Stepwise edits to a nanobody against a UPF0033 domain-containing protein

The target is a UPF0033 domain-containing protein from the Terrabacteria group, possibly one domain of a longer chain. The binder is a nanobody of 116 residues, numbered sequentially along the chain shown. All structures and outcomes here are computed; none has been measured in an experiment.

Target sequence: MQIVDARGLSCPEPAMMAYDALEEFPNEPVKILVSNATSKVNVSEVARRKRREVTVERDGDDFVIIVQ
Starting binder sequence: QVQLQESGGGLVQAGGSLRLSCAASGNVDSIDAVGWYRQAPGKEREFVAGIAGDSISYADSVKGRFTISRDNAKNTVYLQMNSLKPEDTAVYYCAALSLVEVEKYWGQGTQVTVSS

A model of the two together, with the target as the first chain:
Amino acid sequence: MQIVDARGLSCPEPAMMAYDALEEFPNEPVKILVSNATSKVNVSEVARRKRREVTVERDGDDFVIIVQ
Amino acid sequence: QVQLQESGGGLVQAGGSLRLSCAASGNVDSIDAVGWYRQAPGKEREFVAGIAGDSISYADSVKGRFTISRDNAKNTVYLQMNSLKPEDTAVYYCAALSLVEVEKYWGQGTQVTVSS
């Protein structure tokens, strides 16, 4: 599973990182970590637009976005 | 389709300033985010700054020196680069992310060279 740590980063950087990771690993699970709800929404949207399954979990104040 | 054209690169002395422009054309209403990246010789392309709506992000190495801004009437994003250092030398690229098209579009790049 590929891990993209975008915690502490502001929009739009996490979404752009997510796009790049999903392009590089189109057939592998990717875990993306973000620290705010805006990034959670934007990262999830990138993954859904790429036709990937998205699961979102909380980890304290952070969000864990699992793309399968 | 979106087309991006960078301009404003060049040669500048350390401590100087440059302003880069990224003009977008084509399906510009589909653009959700615009970012600046840079790539120095022999290194990987790295994120510099990005803008989406009212949100702005900077890489740590440029915070306080670079400012990203947007002119929606001209469909142009700017990168004001102040207090330039030799390590800022790179080809600078703009990129636009479209969620509707599920695409990231790249410009051709503009060379920035900062001499000692």

The site combines a loop, Ser10 to Pro12, with helical residues running from Glu13 to Glu23 and from Asn42 to Lys50. It offers greasy patches (Pro12, Ala15, Met16, Val46), acids (Glu13, Asp20, Glu23, Glu45) and bases (Arg49, Lys50). In the starting model, the binder's CDR1 and CDR2 cover the loop through Ala33, Ala52, Ser55 and Ser57. Its CDR3 lies along the helices: Leu97 on Tyr19, Leu99 on Glu45 and Val46, Val102 on Arg49 and Lys50, and Lys104 on Tyr19 and Asp20. Every swap below is in the binder, and each step is compared with the current lead.

The first step swaps Ala33→Phe/Glu103→Lys, in CDR1 and CDR3. It is predicted to bind better and becomes the current lead. Ala33 touches only the target's Pro12, while Phe33 reaches Pro12, Ala15 and Asn42. Residue 103 stays at the margin of Tyr19 in either form. The larger aromatic surface probably helps, though the two swaps are not separated.

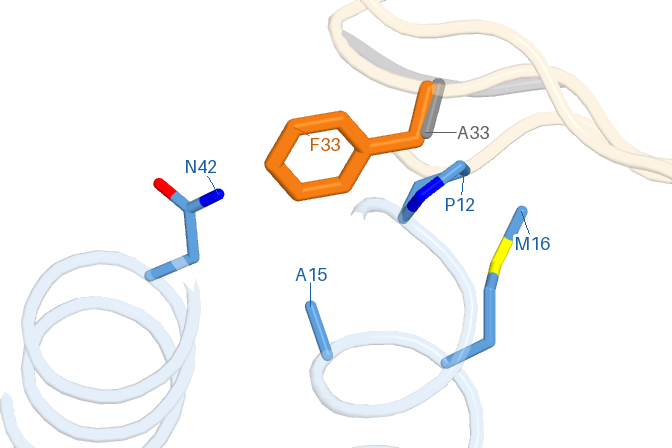
Close-up of Ala33→Phe near the target's Pro12, Ala15, Met16 and Asn42, with the old side chain gray, the new one orange and the target's residues blue. The close-ups each come from a single predicted structure, whose polar contacts are dashed; the text goes by what most predictions agree on, which may be fewer bonds.

Next comes Gly35→Ser/Lys104→Asp, in CDR1 and CDR3. Computed binding goes down sharply, and the lead stands. Lys104 had a salt bridge with the target's Asp20 and lay against Tyr19; the model no longer places the variant with confidence. An acid facing Asp20 should repel it, a likely contributor, but Gly35→Ser may matter too.

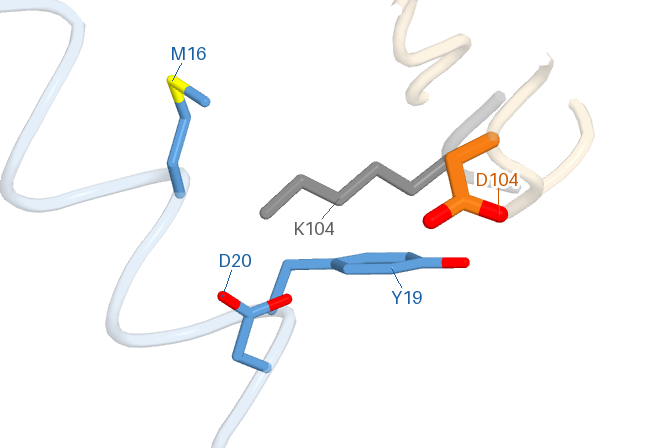
Close-up of Lys104→Asp, with the target's Met16, Tyr19 and Asp20.

A step with Ala52→Val/Lys104→Arg, in CDR2 and CDR3, ranks far worse and is not carried forward. Ala52 had rested on the target's Pro12, and Lys104 had paired with Asp20. Arginine keeps the positive charge, so charge alone cannot account for the drop. The variant has no dependable modelled position, and the contacts do not say which swap does the harm.

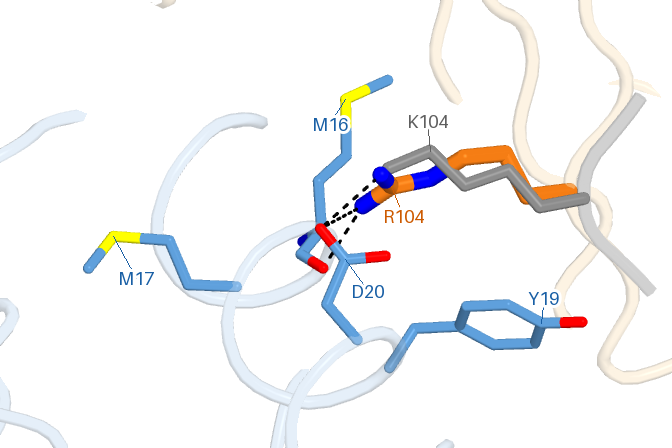
Close-up of Lys104→Arg, with the target's Met16, Met17, Tyr19 and Asp20.

Three CDR3 swaps are then made together: Leu97→Phe/Leu99→Ala/Val102→Ile. Predicted affinity is much lower, and the lead is unchanged. Before the step, Leu97 covers the target's Met16 and Tyr19, Leu99 sits on Val46, and Val102 lies along Arg49 and Lys50. None of these contacts can be read reliably in the variant. Cutting Leu99 back to alanine removes greasy surface, which may be part of the cause, but the three are not told apart.

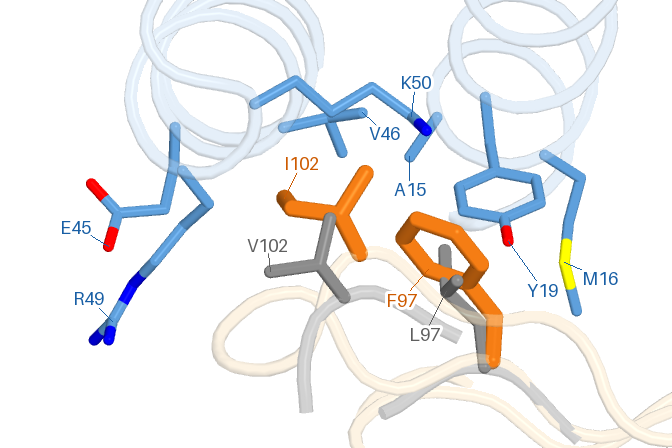
Close-up of Val102→Ile and Leu97→Phe, laid onto the earlier design's pose, with the target's Ala15, Met16, Tyr19, Glu45, Val46, Arg49 and Lys50.

The following step is Val100→Trp/Val102→Asp, both in CDR3. It comes out ahead in the prediction and is the new current lead. Val102 had only leaned on the target's Arg49 and Lys50; Asp102 forms a salt bridge with Lys50, though it also sits near the like-charged Glu23. Residue 100 grazes Arg49 both before and after. The new charge pairing is the likeliest gain, but the tryptophan's share remains unknown.

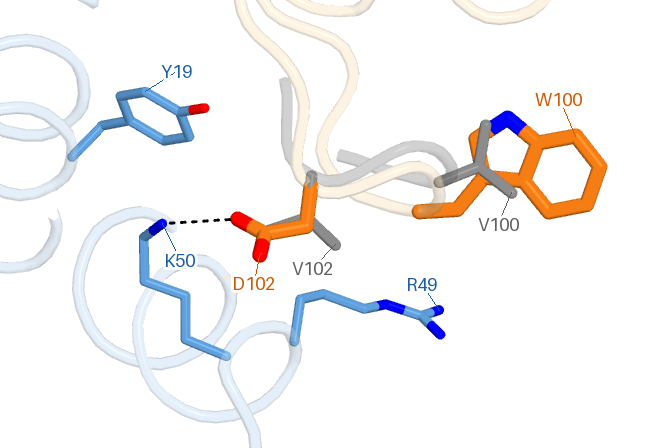
Close-up of Val102→Asp and Val100→Trp, with the target's Tyr19, Arg49 and Lys50.

With Ala52→Phe/Trp100→Ala, in CDR2 and CDR3, the design ranks far worse, and the lead is kept. Phe52 actually touches more of the target than Ala52 did: Pro12, Ala15, Asn42 and Val46 instead of Pro12 alone. But Phe33 gives up Ala15 and Asn42, and Ala100 has no steady contact. One plausible reading is that two bulky rings compete for the same patch.

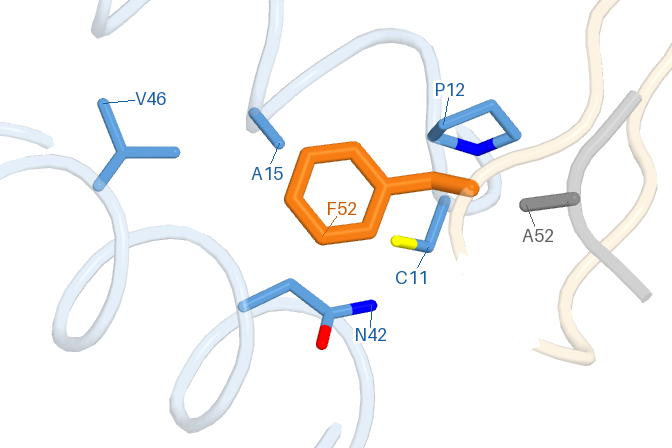
Close-up of Ala52→Phe, with the target's Cys11, Pro12, Ala15, Asn42 and Val46.

Ser57→Trp/Leu99→Pro/Asp102→Ile changes one CDR2 residue and two in CDR3. Computed binding falls a long way, so nothing is carried forward. Ser57 had hydrogen bonds to the target's Ser10 backbone and to Glu13, Leu99 covered Glu45 and Val46, and Asp102 was paired with Lys50. The variant's contacts cannot be trusted. Tryptophan is far larger than serine, and isoleucine cannot replace a charge, so several losses may add up.

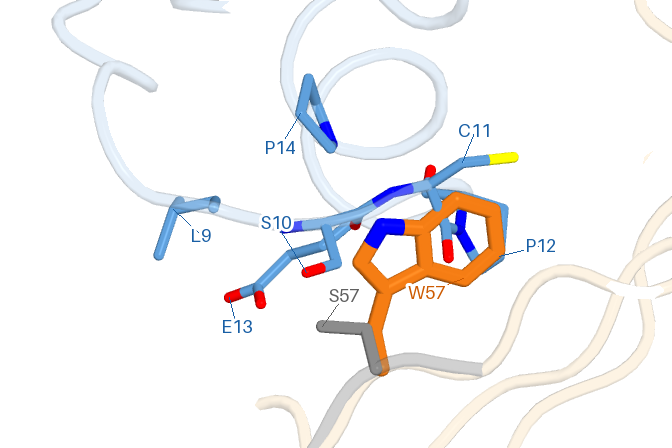
Close-up of Ser57→Trp, laid onto the earlier design's pose, with the target's Leu9, Ser10, Cys11, Pro12, Glu13 and Pro14.

The pair Ala52→Tyr/Asp102→Met, in CDR2 and CDR3, is predicted to bind much worse, and the lead holds. Ala52 had been on the target's Pro12 and Asp102 in its salt bridge with Lys50; neither new residue is confidently placed. Methionine carries no charge to answer Lys50, which may be one cause beside the added bulk at 52.

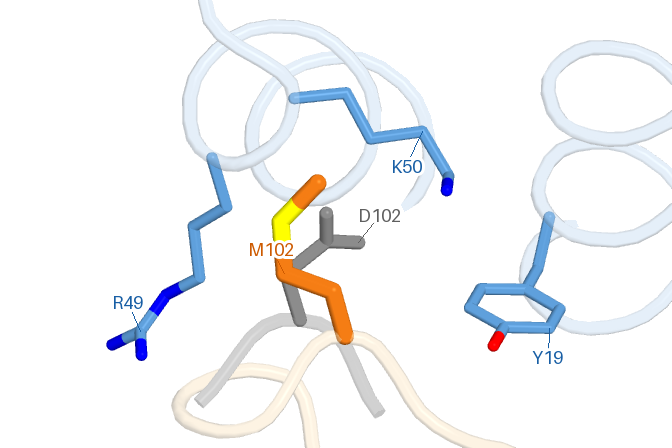
Close-up of Asp102→Met, with the target's Tyr19, Arg49 and Lys50.

Ser55→Tyr/Leu99→Ser, again in CDR2 and CDR3, falls far behind in the prediction, leaving the lead in place. Tyr55 keeps the target's Cys11 and adds Thr38, while Ser99 holds Val46 but drops Glu45. A small polar side chain probably suits the greasy Val46 less well than leucine does. The extra contact at 55 does not make up the difference.

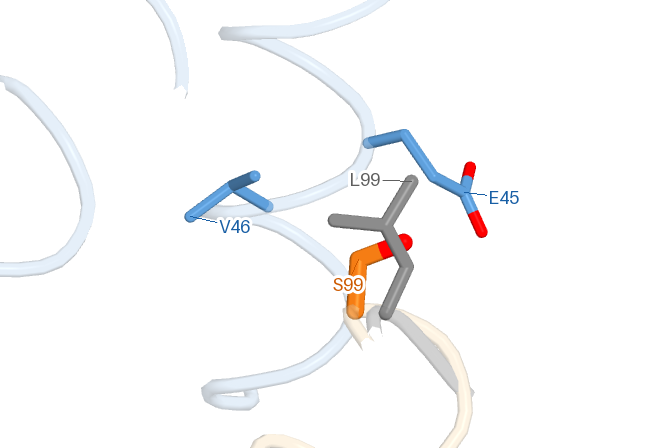
Close-up of Leu99→Ser, with the target's Glu45 and Val46.

Now Phe33→Tyr/Leu99→Met/Asp102→Ser is tried, one swap in CDR1 and two in CDR3. It ranks far worse and is set aside. Contacts at two positions look fuller: Tyr33 keeps the target's Pro12, Ala15 and Asn42 and adds a hydrogen bond to Asn42, and Met99 keeps Glu45 and Val46 and adds a backbone hydrogen bond to Arg49. Ser102, however, has no salt bridge with Lys50, only a backbone hydrogen bond to Tyr19. That lost charge pair is the clearest deficit, though not a proven cause.

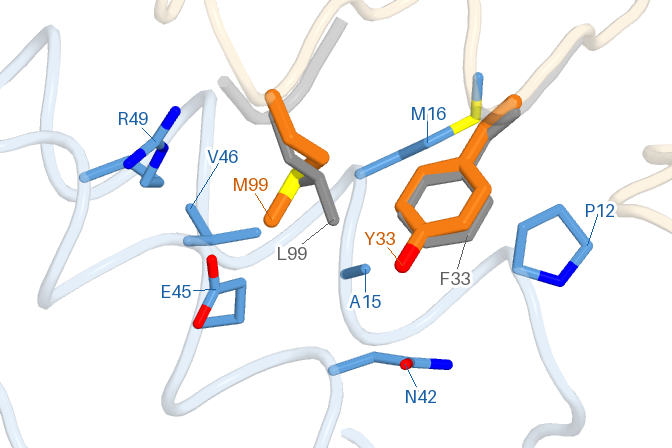
Close-up of Phe33→Tyr and Leu99→Met, with the target's Pro12, Ala15, Met16, Asn42, Glu45, Val46 and Arg49.

In Ala52→Phe/Lys103→Arg, a CDR2 swap joins one in CDR3. Predicted affinity drops heavily, and the lead does not change. Phe52 takes up the target's Pro12, Ala15 and Asn42, while Phe33 again lets go of Ala15 and Asn42 and Tyr37 loses Met16. Arg103 gains a backbone hydrogen bond to Tyr19. As before, crowding between residues 52 and 33 is a reasonable inference.

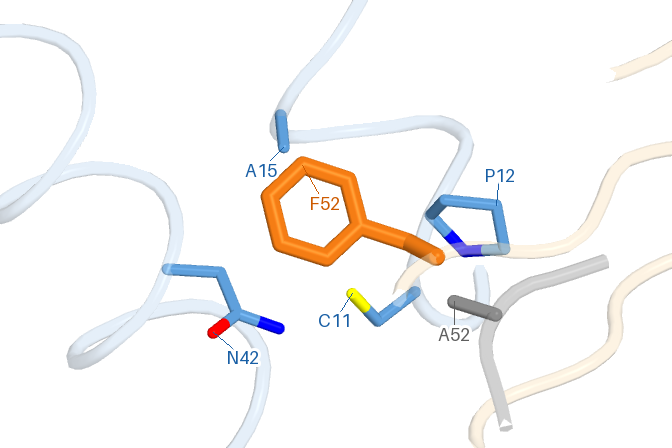
Close-up of Ala52→Phe, with the target's Cys11, Pro12, Ala15 and Asn42.

Tyr58→Arg/Leu99→Ile/Trp100→Phe, one swap in CDR2 and two in CDR3, gives higher predicted affinity and becomes the current lead. Ile99 keeps the target's Glu45 and Val46 and adds Arg49. Phe100 now lies on Arg49, with a backbone hydrogen bond to it, where Trp100 only grazed it. Arg58 has no steady contact. Ser55 gains a hydrogen bond to the Cys11 backbone as Ser57 loses its bond to the Ser10 backbone. Closer cover of Arg49 is the likely benefit, shared among swaps that are not isolated.

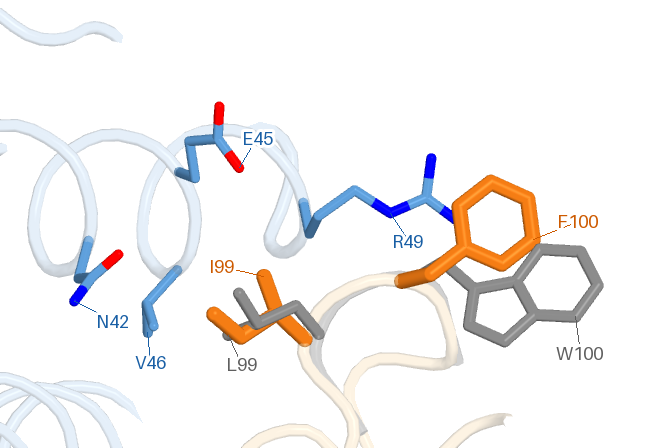
Close-up of Leu99→Ile and Trp100→Phe, with the target's Asn42, Glu45, Val46 and Arg49.

Gly35→Leu/Ser57→Val, in CDR1 and CDR2, sends computed binding far down, and the lead stays. Leu35 gains the target's Pro12 and Met16, but Val57 only skims the loop and loses the hydrogen bond to Glu13. Ser55 lets go of Cys11 as well. Valine's side chain cannot hydrogen-bond, which probably counts against it here.

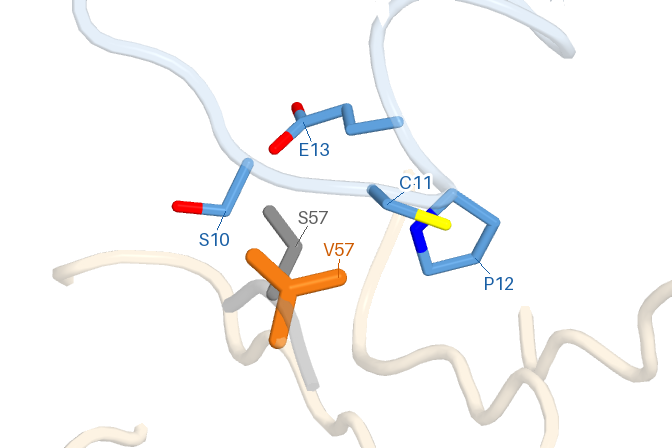
Close-up of Ser57→Val, with the target's Ser10, Cys11, Pro12 and Glu13.

For Ser55→Ala/Asp102→Thr, in CDR2 and CDR3, the result is a plain step down in predicted binding, and the lead is retained. Ala55 still touches the target's Cys11 but has lost the hydrogen bond to its backbone. Thr102 spans Arg49 and Lys50 and makes a backbone hydrogen bond to Tyr19, without the salt bridge. Fewer polar and charged pairings fit the decline.

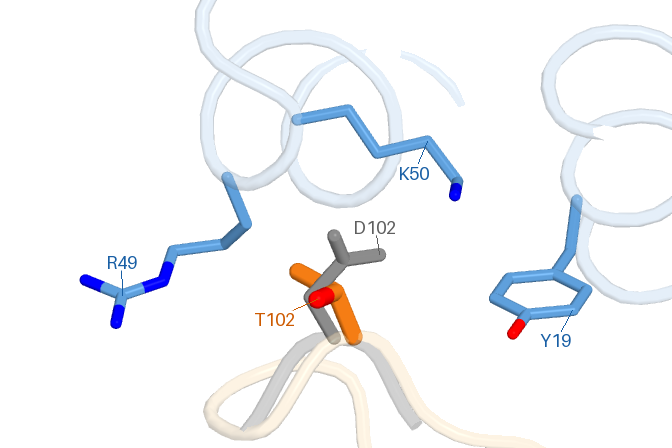
Close-up of Asp102→Thr, with the target's Tyr19, Arg49 and Lys50.

Val34→Leu/Asp102→Met, in CDR1 and CDR3, is much worse in the prediction and goes no further. Met102 touches four target residues, Tyr19, Val46, Arg49 and Lys50, yet the salt bridge with Lys50 is gone, and so is Phe100's backbone hydrogen bond to Arg49. Residue 34 is marginal in both forms. Greasy contact seems a poor substitute for charge here.

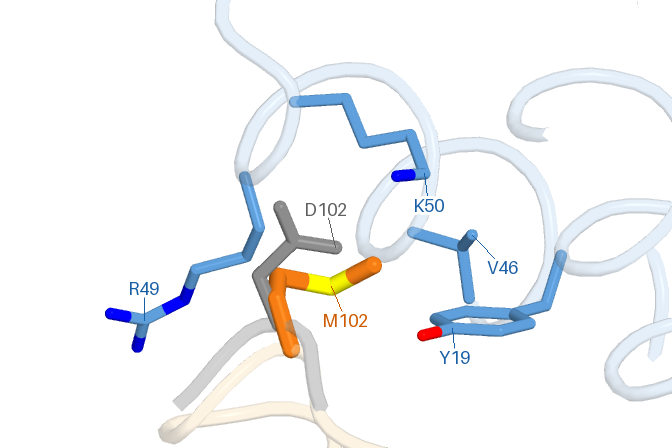
Close-up of Asp102→Met, with the target's Tyr19, Val46, Arg49 and Lys50.

Gly35→Leu/Leu97→Tyr, in CDR1 and CDR3, ranks worse, so the lead remains. Both new side chains reach the target's Met16, and Tyr97 also touches Tyr19 and Val46. In exchange, Ile99 loses Val46, Tyr37 loses Met16, and Lys104 loses its backbone hydrogen bond to Tyr19. The added bulk may be displacing neighbors that already fit.

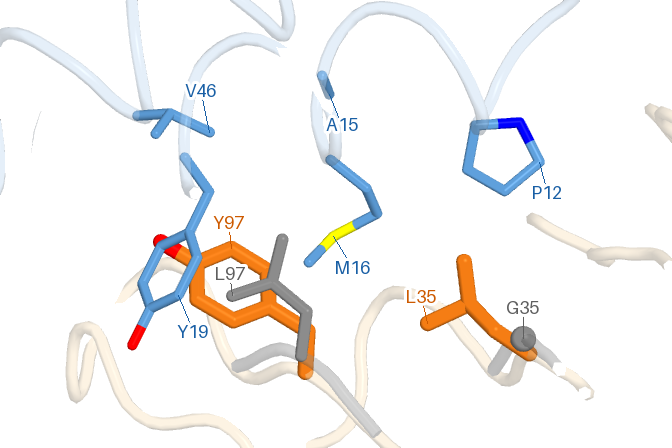
Close-up of Leu97→Tyr and Gly35→Leu, with the target's Pro12, Ala15, Met16, Tyr19 and Val46.

Ser57→Gly/Asp102→Thr, in CDR2 and CDR3, is predicted to bind far worse and is dropped. Gly57 has no side chain to hold the target's Glu13 and keeps only a backbone-to-backbone hydrogen bond with Cys11. Thr102 again touches Arg49 and Lys50 without a salt bridge. Both losses of polar pairing may contribute.

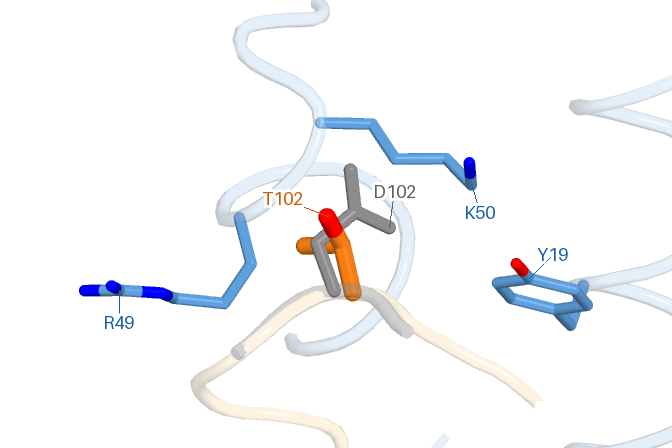
Close-up of Asp102→Thr in this second pairing, with the target's Tyr19, Arg49 and Lys50.

Ser55→Arg/Leu97→Glu, in CDR2 and CDR3, comes out far behind in the prediction, and the lead is untouched. Ser55 had bonded to the target's Cys11 backbone and Leu97 had covered Tyr19; the variant has no trustworthy placement. A charged glutamate is a poor match for leucine's greasy role, and arginine is much bulkier than serine, but the contacts cannot divide the blame.

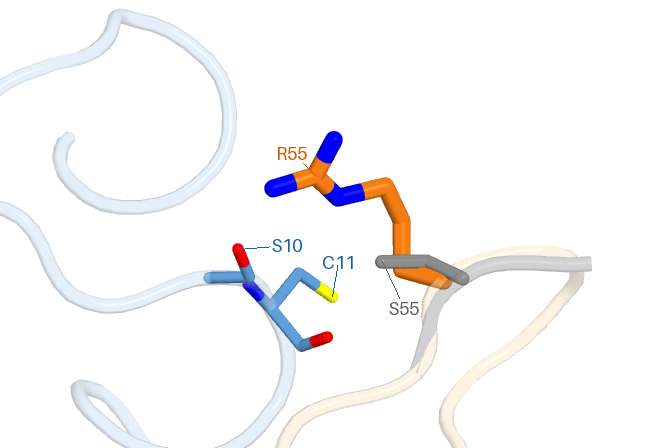
Close-up of Ser55→Arg, laid onto the earlier design's pose, with the target's Ser10 and Cys11.

The overall best is therefore the design from the Tyr58→Arg/Leu99→Ile/Trp100→Phe step, which also carries Phe33, Asp102 and Lys103 from earlier. It is predicted to bind far better than the starting binder.

Final binder sequence: QVQLQESGGGLVQAGGSLRLSCAASGNVDSIDFVGWYRQAPGKEREFVAGIAGDSISRADSVKGRFTISRDNAKNTVYLQMNSLKPEDTAVYYCAALSIFEDKKYWGQGTQVTVSS

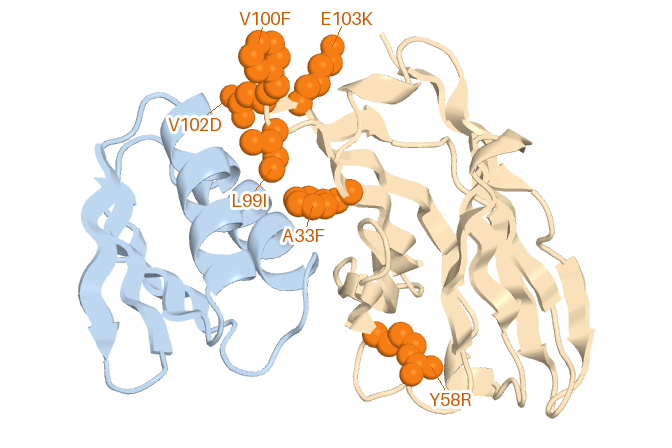
The whole final complex, target pale blue and binder pale orange, with the side chains that differ from the start as orange spheres.

What the predictions favor is a binder that fits each part of this site with a different kind of side chain. Over the target's Pro12, Ala15 and Asn42, they favor an aromatic at 33 beside a small residue at 52; valine, tyrosine and phenylalanine at 52 all sit in losing combinations. Near the loop, small serines at 55 and 57 can hydrogen-bond to Cys11 and Glu13, and every replacement tried there falls behind. In CDR3, leucine at 97 suits Tyr19, a branched greasy residue at 99 suits Val46, and phenylalanine at 100 covers Arg49. Asp102 answers Lys50 and Lys104 answers Asp20; every later replacement of Asp102 ranks lower, and even arginine fails to stand in for Lys104 in the one pairing tried. The things to avoid are lost or reversed charges at 102 and 104, and bulk at 52 or 35, even when it adds contacts. Nearly all of this comes from swaps made together, so each single-position lesson is a lean, not a settled rule.